Target, a phage gp6-like head-tail connector protein from Eubacteriales: MLLNKIKLSLRVDDTDLDEDIQDAIDAAVADLQLSGIIKSKIVDTDPLIVRAIKTFCKAEFSSDDKEANRYRECYDMLKTHLSLSTDYNTEVVTP

Starting nanobody: DVQLVESGGGLVQPGGSLRLSCAASESYFKFRAMAWYRQGPGEQRELVAVIHSTGYIKYADSVKGRFTISRDNAKNMVYLLMSNLRPEDTAVYYCNRRRGRPWGQGTQVTVSS

Predicted starting complex, target first:
Amino acid sequence: MLLNKIKLSLRVDDTDLDEDIQDAIDAAVADLQLSGIIKSKIVDTDPLIVRAIKTFCKAEFSSDDKEANRYRECYDMLKTHLSLSTDYNTEVVTP
Amino acid sequence: DVQLVESGGGLVQPGGSLRLSCAASESYFKFRAMAWYRQGPGEQRELVAVIHSTGYIKYADSVKGRFTISRDNAKNMVYLLMSNLRPEDTAVYYCNRRRGRPWGQGTQVTVSS
Repeated sequence: MLLNKIKLSLRVDDTDLDEDIQDAIDAAVADLQLSGIIKSKIVDTDPLIVRAIKTFCKAEFSSDDKEANRYRECYDMLKTHLSLSTDYNTEVVTP
Repeated sequence: DVQLVESGGGLVQPGGSLRLSCAASESYFKFRAMAWYRQGPGEQRELVAVIHSTGYIKYADSVKGRFTISRDNAKNMVYLLMSNLRPEDTAVYYCNRRRGRPWGQGTQVTVSS
């Protein structure tokens, strides 16, 4: 599901890049975790998580330097915002 | 134009080491995932290792623990340190960044007594 959302955003309509795109998704997920975002919160049903991963992939696959830089800045801002949110950096403890 | 120049291949004995280099000329190298691929005699080209713009790394199972990919964004360089080389590592090694790019000449690595 997430792969298809990313492919649409990148305007990719074949399967030749599926592994490369999945590798970029995995890299984004790892980077979000390293920033302090809890693993269980990195889900493809959360629009902010999807936007962060999409923006990371757009930066890595962009052919235009200015666009790549803007997407990376956007990703970094989203990552920082999420990592500071208790909704994303704190485990829910069941009593 | 993006150009990728591979170097550092050669003949080495089993158990030996080599360090491959890839020089890139693109202006936004630091935002890209960079990868090493290889193609052995009569085989299809396969991914060896990838290093992403954040430093996230993935290796093929066949090379884990023996090969190390790294990058130097200031110099636009990617490296592959190959240790404990085996005859099955014999291949032409290619550096590449994404789909649609032509493959370069590659650098030959031969592991033989």

The site is mostly helical and acidic. It includes the target's Asp20, Asp23, Glu60 and Asp65, along with Ala27, Phe56, Asn69 and Arg72.

All structures and binding effects here come from computation, not experiment. Numbering is sequential along each chain, with no antibody scheme. Substitutions are always in the binder, and each mutant is built from and compared with the reference, the best design so far.

## Mutant 1

What does valine in place of His52, in CDR2, do?

Result: It is predicted to weaken binding. Histidine hydrogen-bonds to the target's Glu60 and lies against Asp23, Ala24 and Ala27. Valine meets only Ala27 and Phe56, and binder Ser53 also loses its bonds to Glu60. New polar contacts elsewhere apparently cannot compensate.

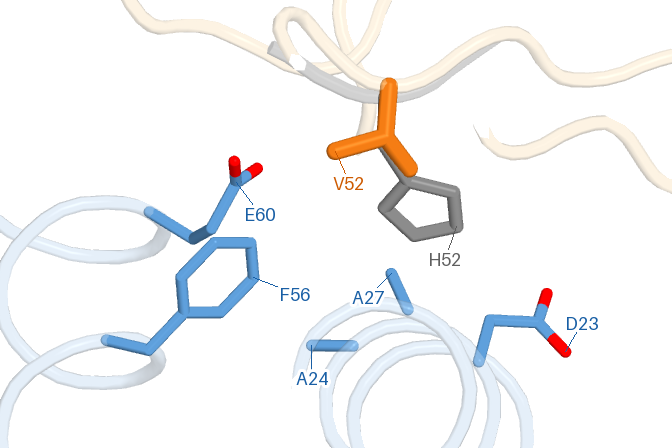
Valine in place of His52 near target Ala27, Phe56 and Glu60, with the old side chain gray, the new orange and target residues blue. Only one of the repeated predictions is pictured each time, with dashes for its possible hydrogen bonds; only those that persist from model to model count as bonds in the text.

## Mutant 2

How do phenylalanine in place of Tyr28 (CDR1) and isoleucine in place of Thr54 (CDR2) fare?

Result: Predicted binding is about unchanged, so the reference stays. Position 28 loses contact with target Asp65, while isoleucine adds target Ala27 to threonine's partners, Asp31 and Phe56. The effects may cancel.

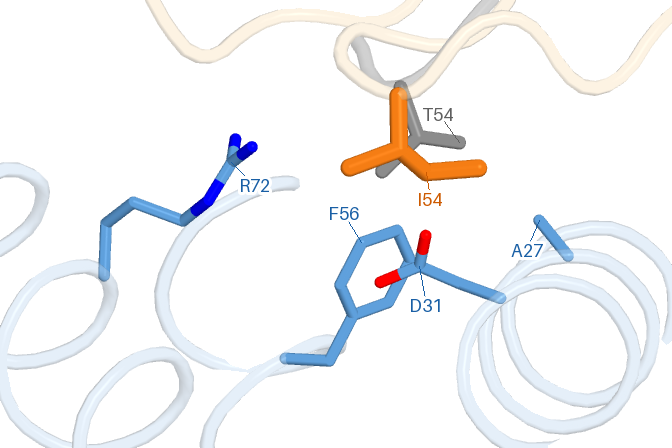
Isoleucine in place of Thr54 near target Ala27, Asp31 and Phe56.

## Mutant 3

What about glycine in place of Thr54 and leucine in place of Lys58, both in CDR2?

Result: The mutant is far inferior by the score and cannot be placed reliably. Glycine has no side chain to cover target Asp31 and Phe56, and leucine cannot form lysine's salt bridge to target Asp23. Either could matter.

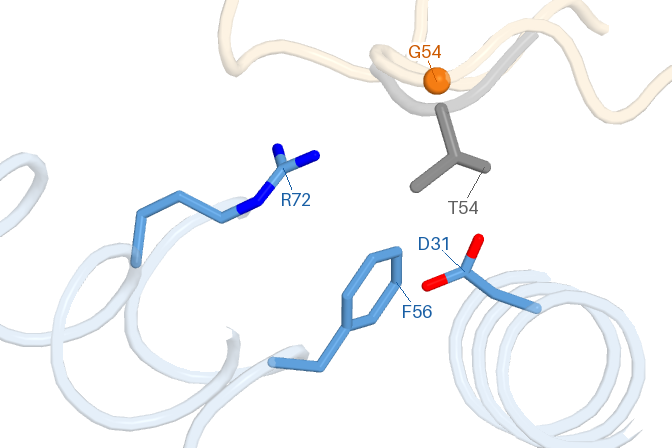
Glycine in place of Thr54, overlaid on the earlier pose, near target Asp31 and Phe56.

## Mutant 4

What follows from asparagine in place of Phe31 (CDR1) and threonine in place of Ile57 (CDR2)?

Result: This better predicted binder becomes the reference. Phenylalanine rests on target Ala68 and Asn69, whereas asparagine hydrogen-bonds to Asn69 and reaches Arg72. Position 57 has no lasting target contact either way, but its contribution cannot be separated.

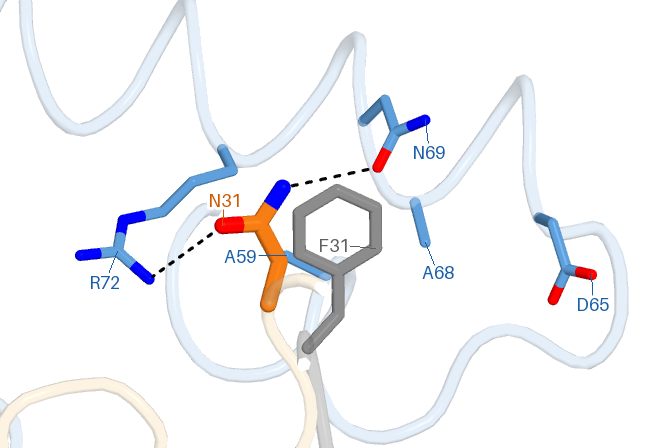
Asparagine in place of Phe31 near target Ala68, Asn69 and Arg72.

## Mutant 5

How do leucine in place of Lys30 (CDR1) and asparagine in place of Arg97 (CDR3) compare?

Result: The mutant is predicted to bind more weakly. Both residues at 30 only graze target Asn69. The likelier cost is arginine's salt bridge to target Asp65, which short, neutral asparagine cannot make.

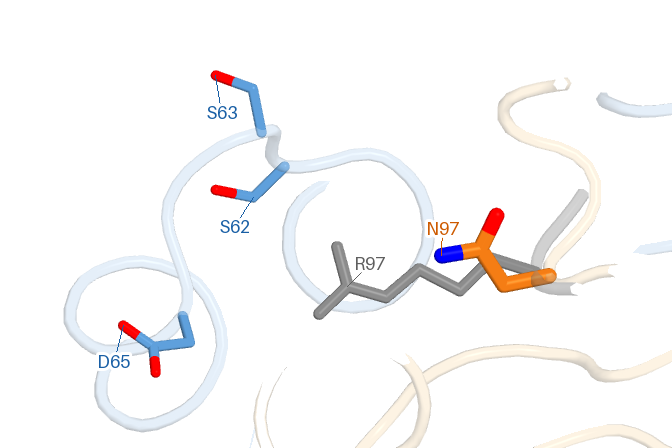
Asparagine in place of Arg97 near target Ser63 and Asp65.

## Mutant 6

What happens with methionine in place of Tyr56, in CDR2?

Result: It gives a poorer predicted binder. Tyrosine spans the target's Asp26, Ala27 and Ala30. Methionine keeps only the alanines, and binder Lys58 loses its salt bridge to target Asp23. A broad ring probably covers this helix face better than a flexible chain.

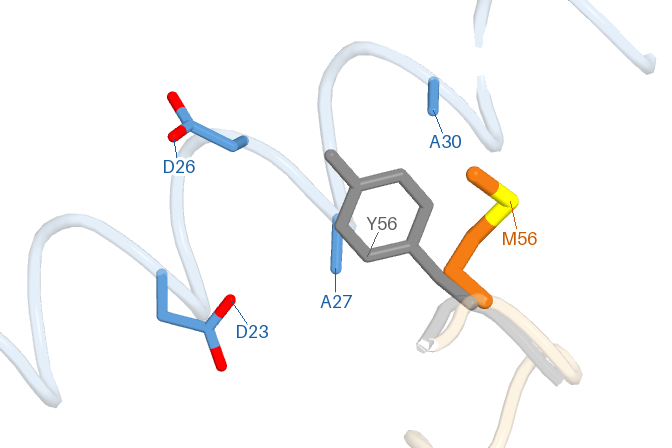
Methionine in place of Tyr56 near target Asp26, Ala27 and Ala30.

## Mutant 7

What is the effect of valine in place of Thr54?

Result: It is predicted to strengthen binding and is carried forward. Valine swaps threonine's hydroxyl for a methyl, keeping target Asp31 and Phe56 and adding Ala27. This suggests the spot favors nonpolar carbon. Isoleucine made the same contacts without a gain, but was not tested alone.

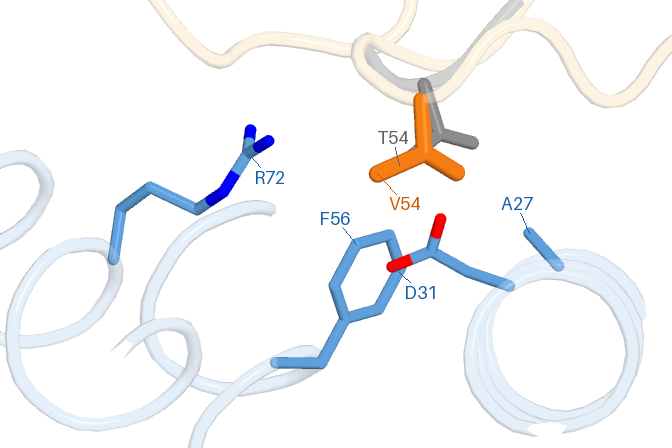
Valine in place of Thr54 near target Ala27, Asp31 and Phe56.

## Mutant 8

How does asparagine in place of Arg99, in CDR3, fare?

Result: The score hardly moves, and arginine stays. In the reference it forms a salt bridge with target Asp20, bonds to the Asp16 backbone and touches Leu17. Asparagine only hydrogen-bonds to Asp20, so the additional contacts seem to contribute little.

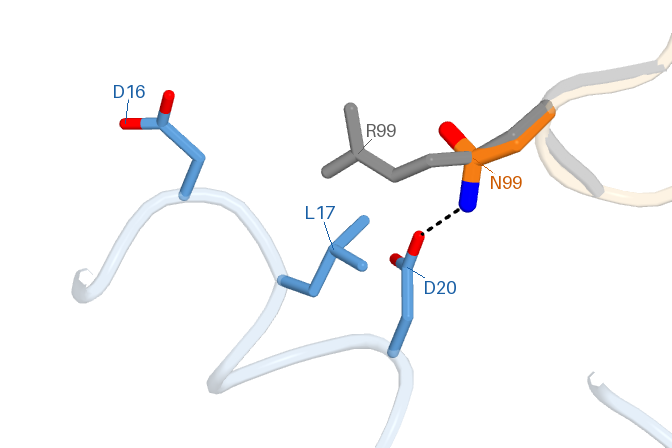
Asparagine in place of Arg99 near target Asp16, Leu17 and Asp20.

## Mutant 9

What do arginine in place of His52 and leucine in place of Tyr56 do together?

Result: Predicted binding is much weaker. Arginine gains salt bridges to target Asp20 and Glu60, but leucine retains only Ala27 of tyrosine's partners, and binder Arg98 loses its salt bridge to target Asp23. Lost coverage and an oversized residue at 52 could both contribute.

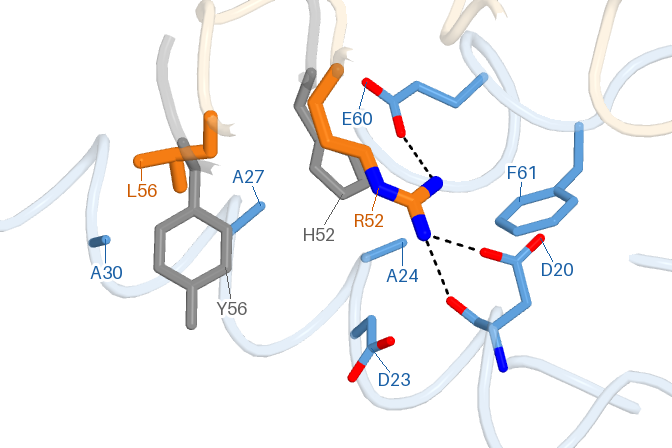
Arginine in place of His52 and leucine in place of Tyr56 near target Asp20, Ala27 and Glu60.

## Mutant 10

What about glutamine in place of Ser27 and lysine in place of Arg32, both in CDR1, with threonine in place of Val54?

Result: The mutant is inferior by the score. Lysine keeps arginine's bond to the target's Ser62 backbone but loses the Glu60 backbone bond and Asp65 salt bridge. Threonine gives up target Ala27, undoing an earlier gain. Position 27 only brushes target Asp65 either way.

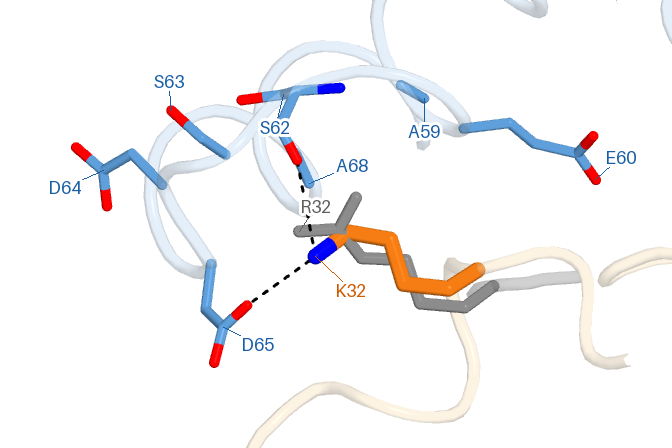
Lysine in place of Arg32 near target Glu60, Ser62 and Asp65.

## Mutant 11

How does CDR1 respond to arginine in place of Lys30, leucine in place of Asn31 and valine in place of Ala33?

Result: The mutant is predicted to bind more tightly and becomes the reference. Arginine turns a glancing contact with target Asn69 into a hydrogen bond. Leucine trades asparagine's hydrogen bonds for packing against target Ala68, Asn69 and Arg72, and valine meets target Glu60 more fully. A closer overall fit may explain the shared gain.

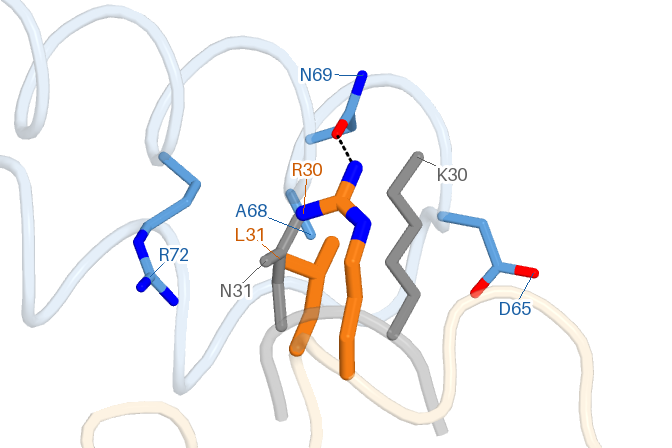
Leucine in place of Asn31 and arginine in place of Lys30 near target Ala68, Asn69 and Arg72.

## Mutant 12

What does histidine in place of Tyr28 do?

Result: Predicted binding is much the same, and tyrosine remains. Both rings lie against target Asp65. Histidine adds a hydrogen bond there but loses target Asn69, apparently an even trade.

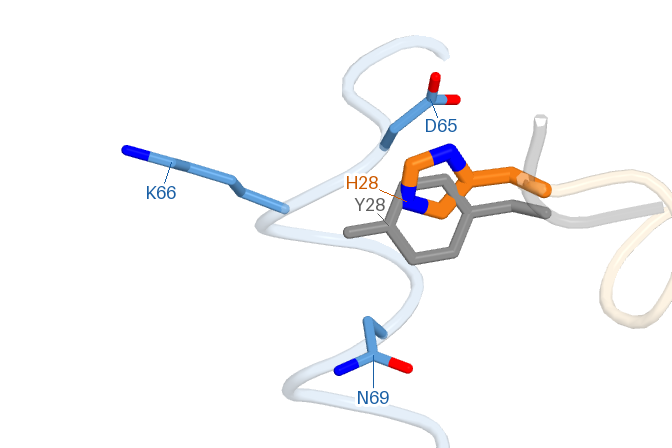
Histidine in place of Tyr28 near target Asp65 and Asn69.

## Mutant 13

What follows from tyrosine in place of Val33, threonine in place of Ser53 (CDR2) and asparagine in place of Arg98 (CDR3)?

Result: This is a far poorer predicted binder. Tyrosine and threonine add hydrogen bonds to target Asp20 and Glu60, respectively, but asparagine forfeits arginine's salt bridges to target Asp20 and Asp23. Lost charge pairing is a plausible cause, as is crowding by the larger residues.

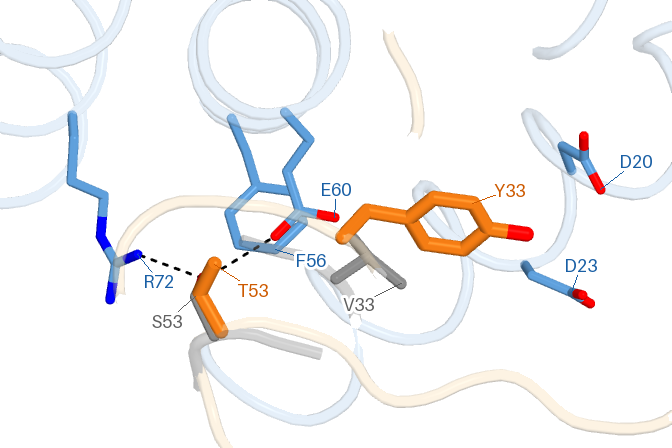
Threonine in place of Ser53 and tyrosine in place of Val33 near target Asp20, Glu60 and Arg72.

## Mutant 14

How do arginine in place of Tyr56 and isoleucine in place of Arg99 fare?

Result: They are predicted to weaken binding greatly. The pose shifts, position 56 loses target Ala30, and isoleucine meets target Phe61 instead of Asp16, Leu17 and Asp20. Since position 99 tolerated asparagine, the missing ring is the stronger suspect, though isoleucine cannot hydrogen-bond to Asp20 either.

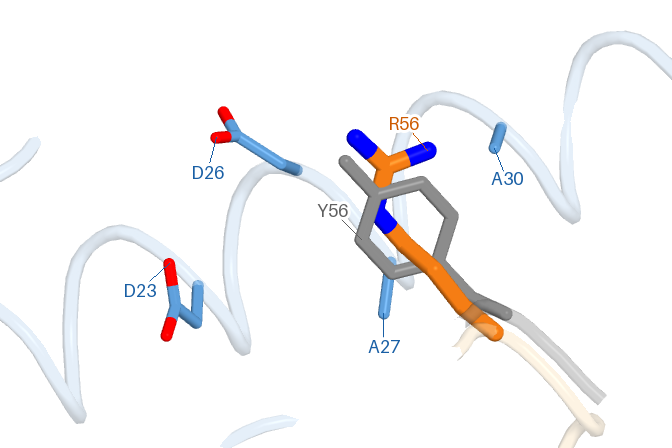
Arginine in place of Tyr56 near target Asp26, Ala27 and Ala30.

## Mutant 15

What happens with lysine in place of Ser27 and arginine in place of Tyr56?

Result: The mutant is far inferior by the score, and its position on the target is uncertain. Serine only skims target Asp65, so suspicion again falls on losing tyrosine's broad contact. Adding positive charge is evidently not enough, even at an acidic site.

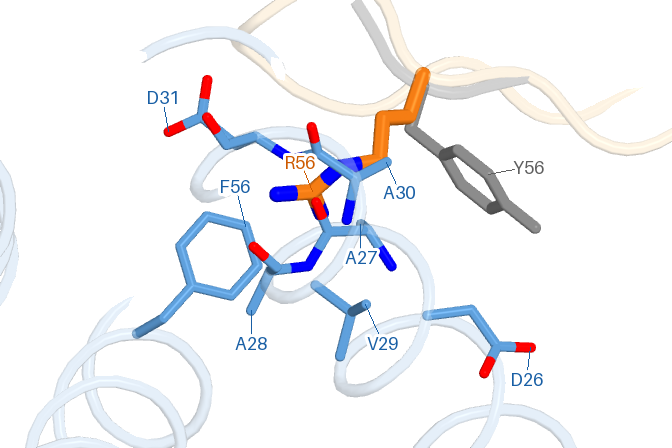
Arginine in place of Tyr56, overlaid on the earlier pose, near target Asp26, Ala27 and Ala30.

## Mutant 16

What about tyrosine in place of Arg32 and lysine in place of Arg98?

Result: The mutant is superior by the score and becomes the reference. Tyrosine replaces a salt bridge to target Asp65 with a hydrogen bond and ring contact. Lysine keeps the salt bridge to target Asp20 but not Asp23. The ring may repay these losses, though neither substitution is tested alone.

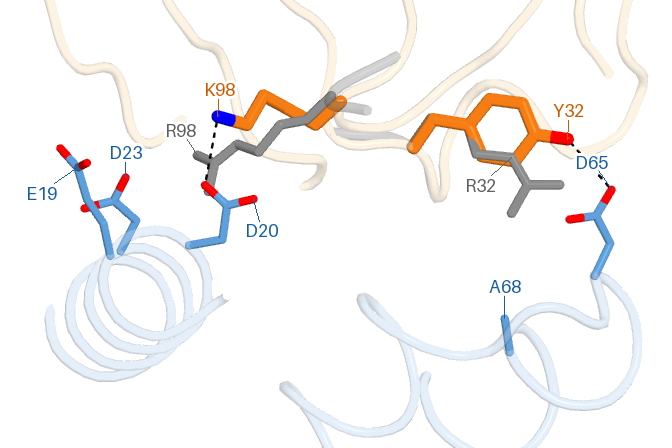
Lysine in place of Arg98 and tyrosine in place of Arg32 near target Asp20, Asp23 and Asp65.

## Mutant 17

What do lysine in place of Tyr28, glutamate in place of Val54 and methionine in place of Tyr56 do?

Result: The mutant is predicted to bind far more weakly, with no dependable placement. It removes the ring against target Asp65, Lys66 and Asn69 and repeats an unfavorable substitution at 56. Glutamate would also put negative charge beside target Asp31, probably causing repulsion.

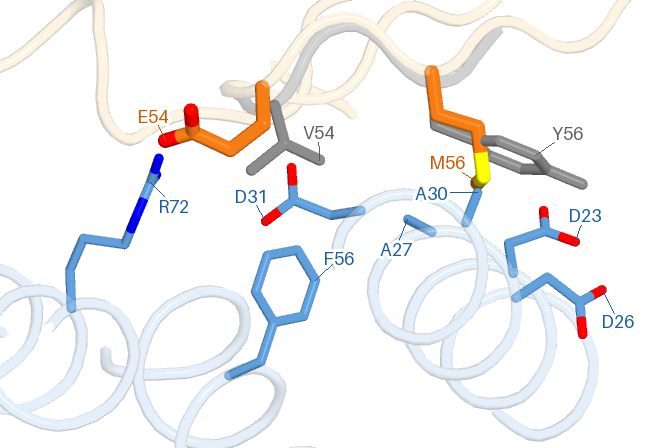
Glutamate in place of Val54 and methionine in place of Tyr56, overlaid on the earlier pose, near target Ala27, Asp31 and Phe56.

## What the target wants

The best design is mutant 16, a far better predicted binder than the start: DVQLVESGGGLVQPGGSLRLSCAASESYFRLYVMAWYRQGPGEQRELVAVIHSVGYTKYADSVKGRFTISRDNAKNMVYLLMSNLRPEDTAVYYCNRKRGRPWGQGTQVTVSS

It carries Arg30, Leu31, Tyr32, Val33, Val54, Thr57 and Lys98, and its interface is modelled with confidence.

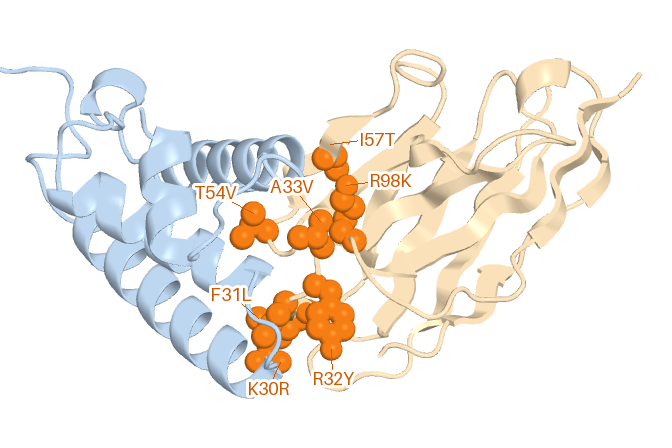
The final complex, with the target pale blue, the binder pale orange and side chains that differ from the start as orange spheres.

The predictions are clearest in CDR2. They favor the binder's Tyr56 ring across target Asp26, Ala27 and Ala30, a compact nonpolar Val54 against target Ala27 and Phe56, and His52 hydrogen-bonded to target Glu60.

In CDR1 they favor, as a group, rings at 28 and 32 against target Asp65, Arg30 bonded to target Asn69, and nonpolar Leu31 and Val33. They also favor keeping positive charges facing target aspartates: binder Lys58 with Asp23, Arg97 with Asp65 and Lys98 with Asp20. Position 99 tolerates neutral asparagine, and position 28 histidine.

The predictions argue against replacing Tyr56 or His52. On the weaker evidence of combined substitutions, they also disfavor glycine or glutamate at 54 and removing the charge at 58, 97 or 98.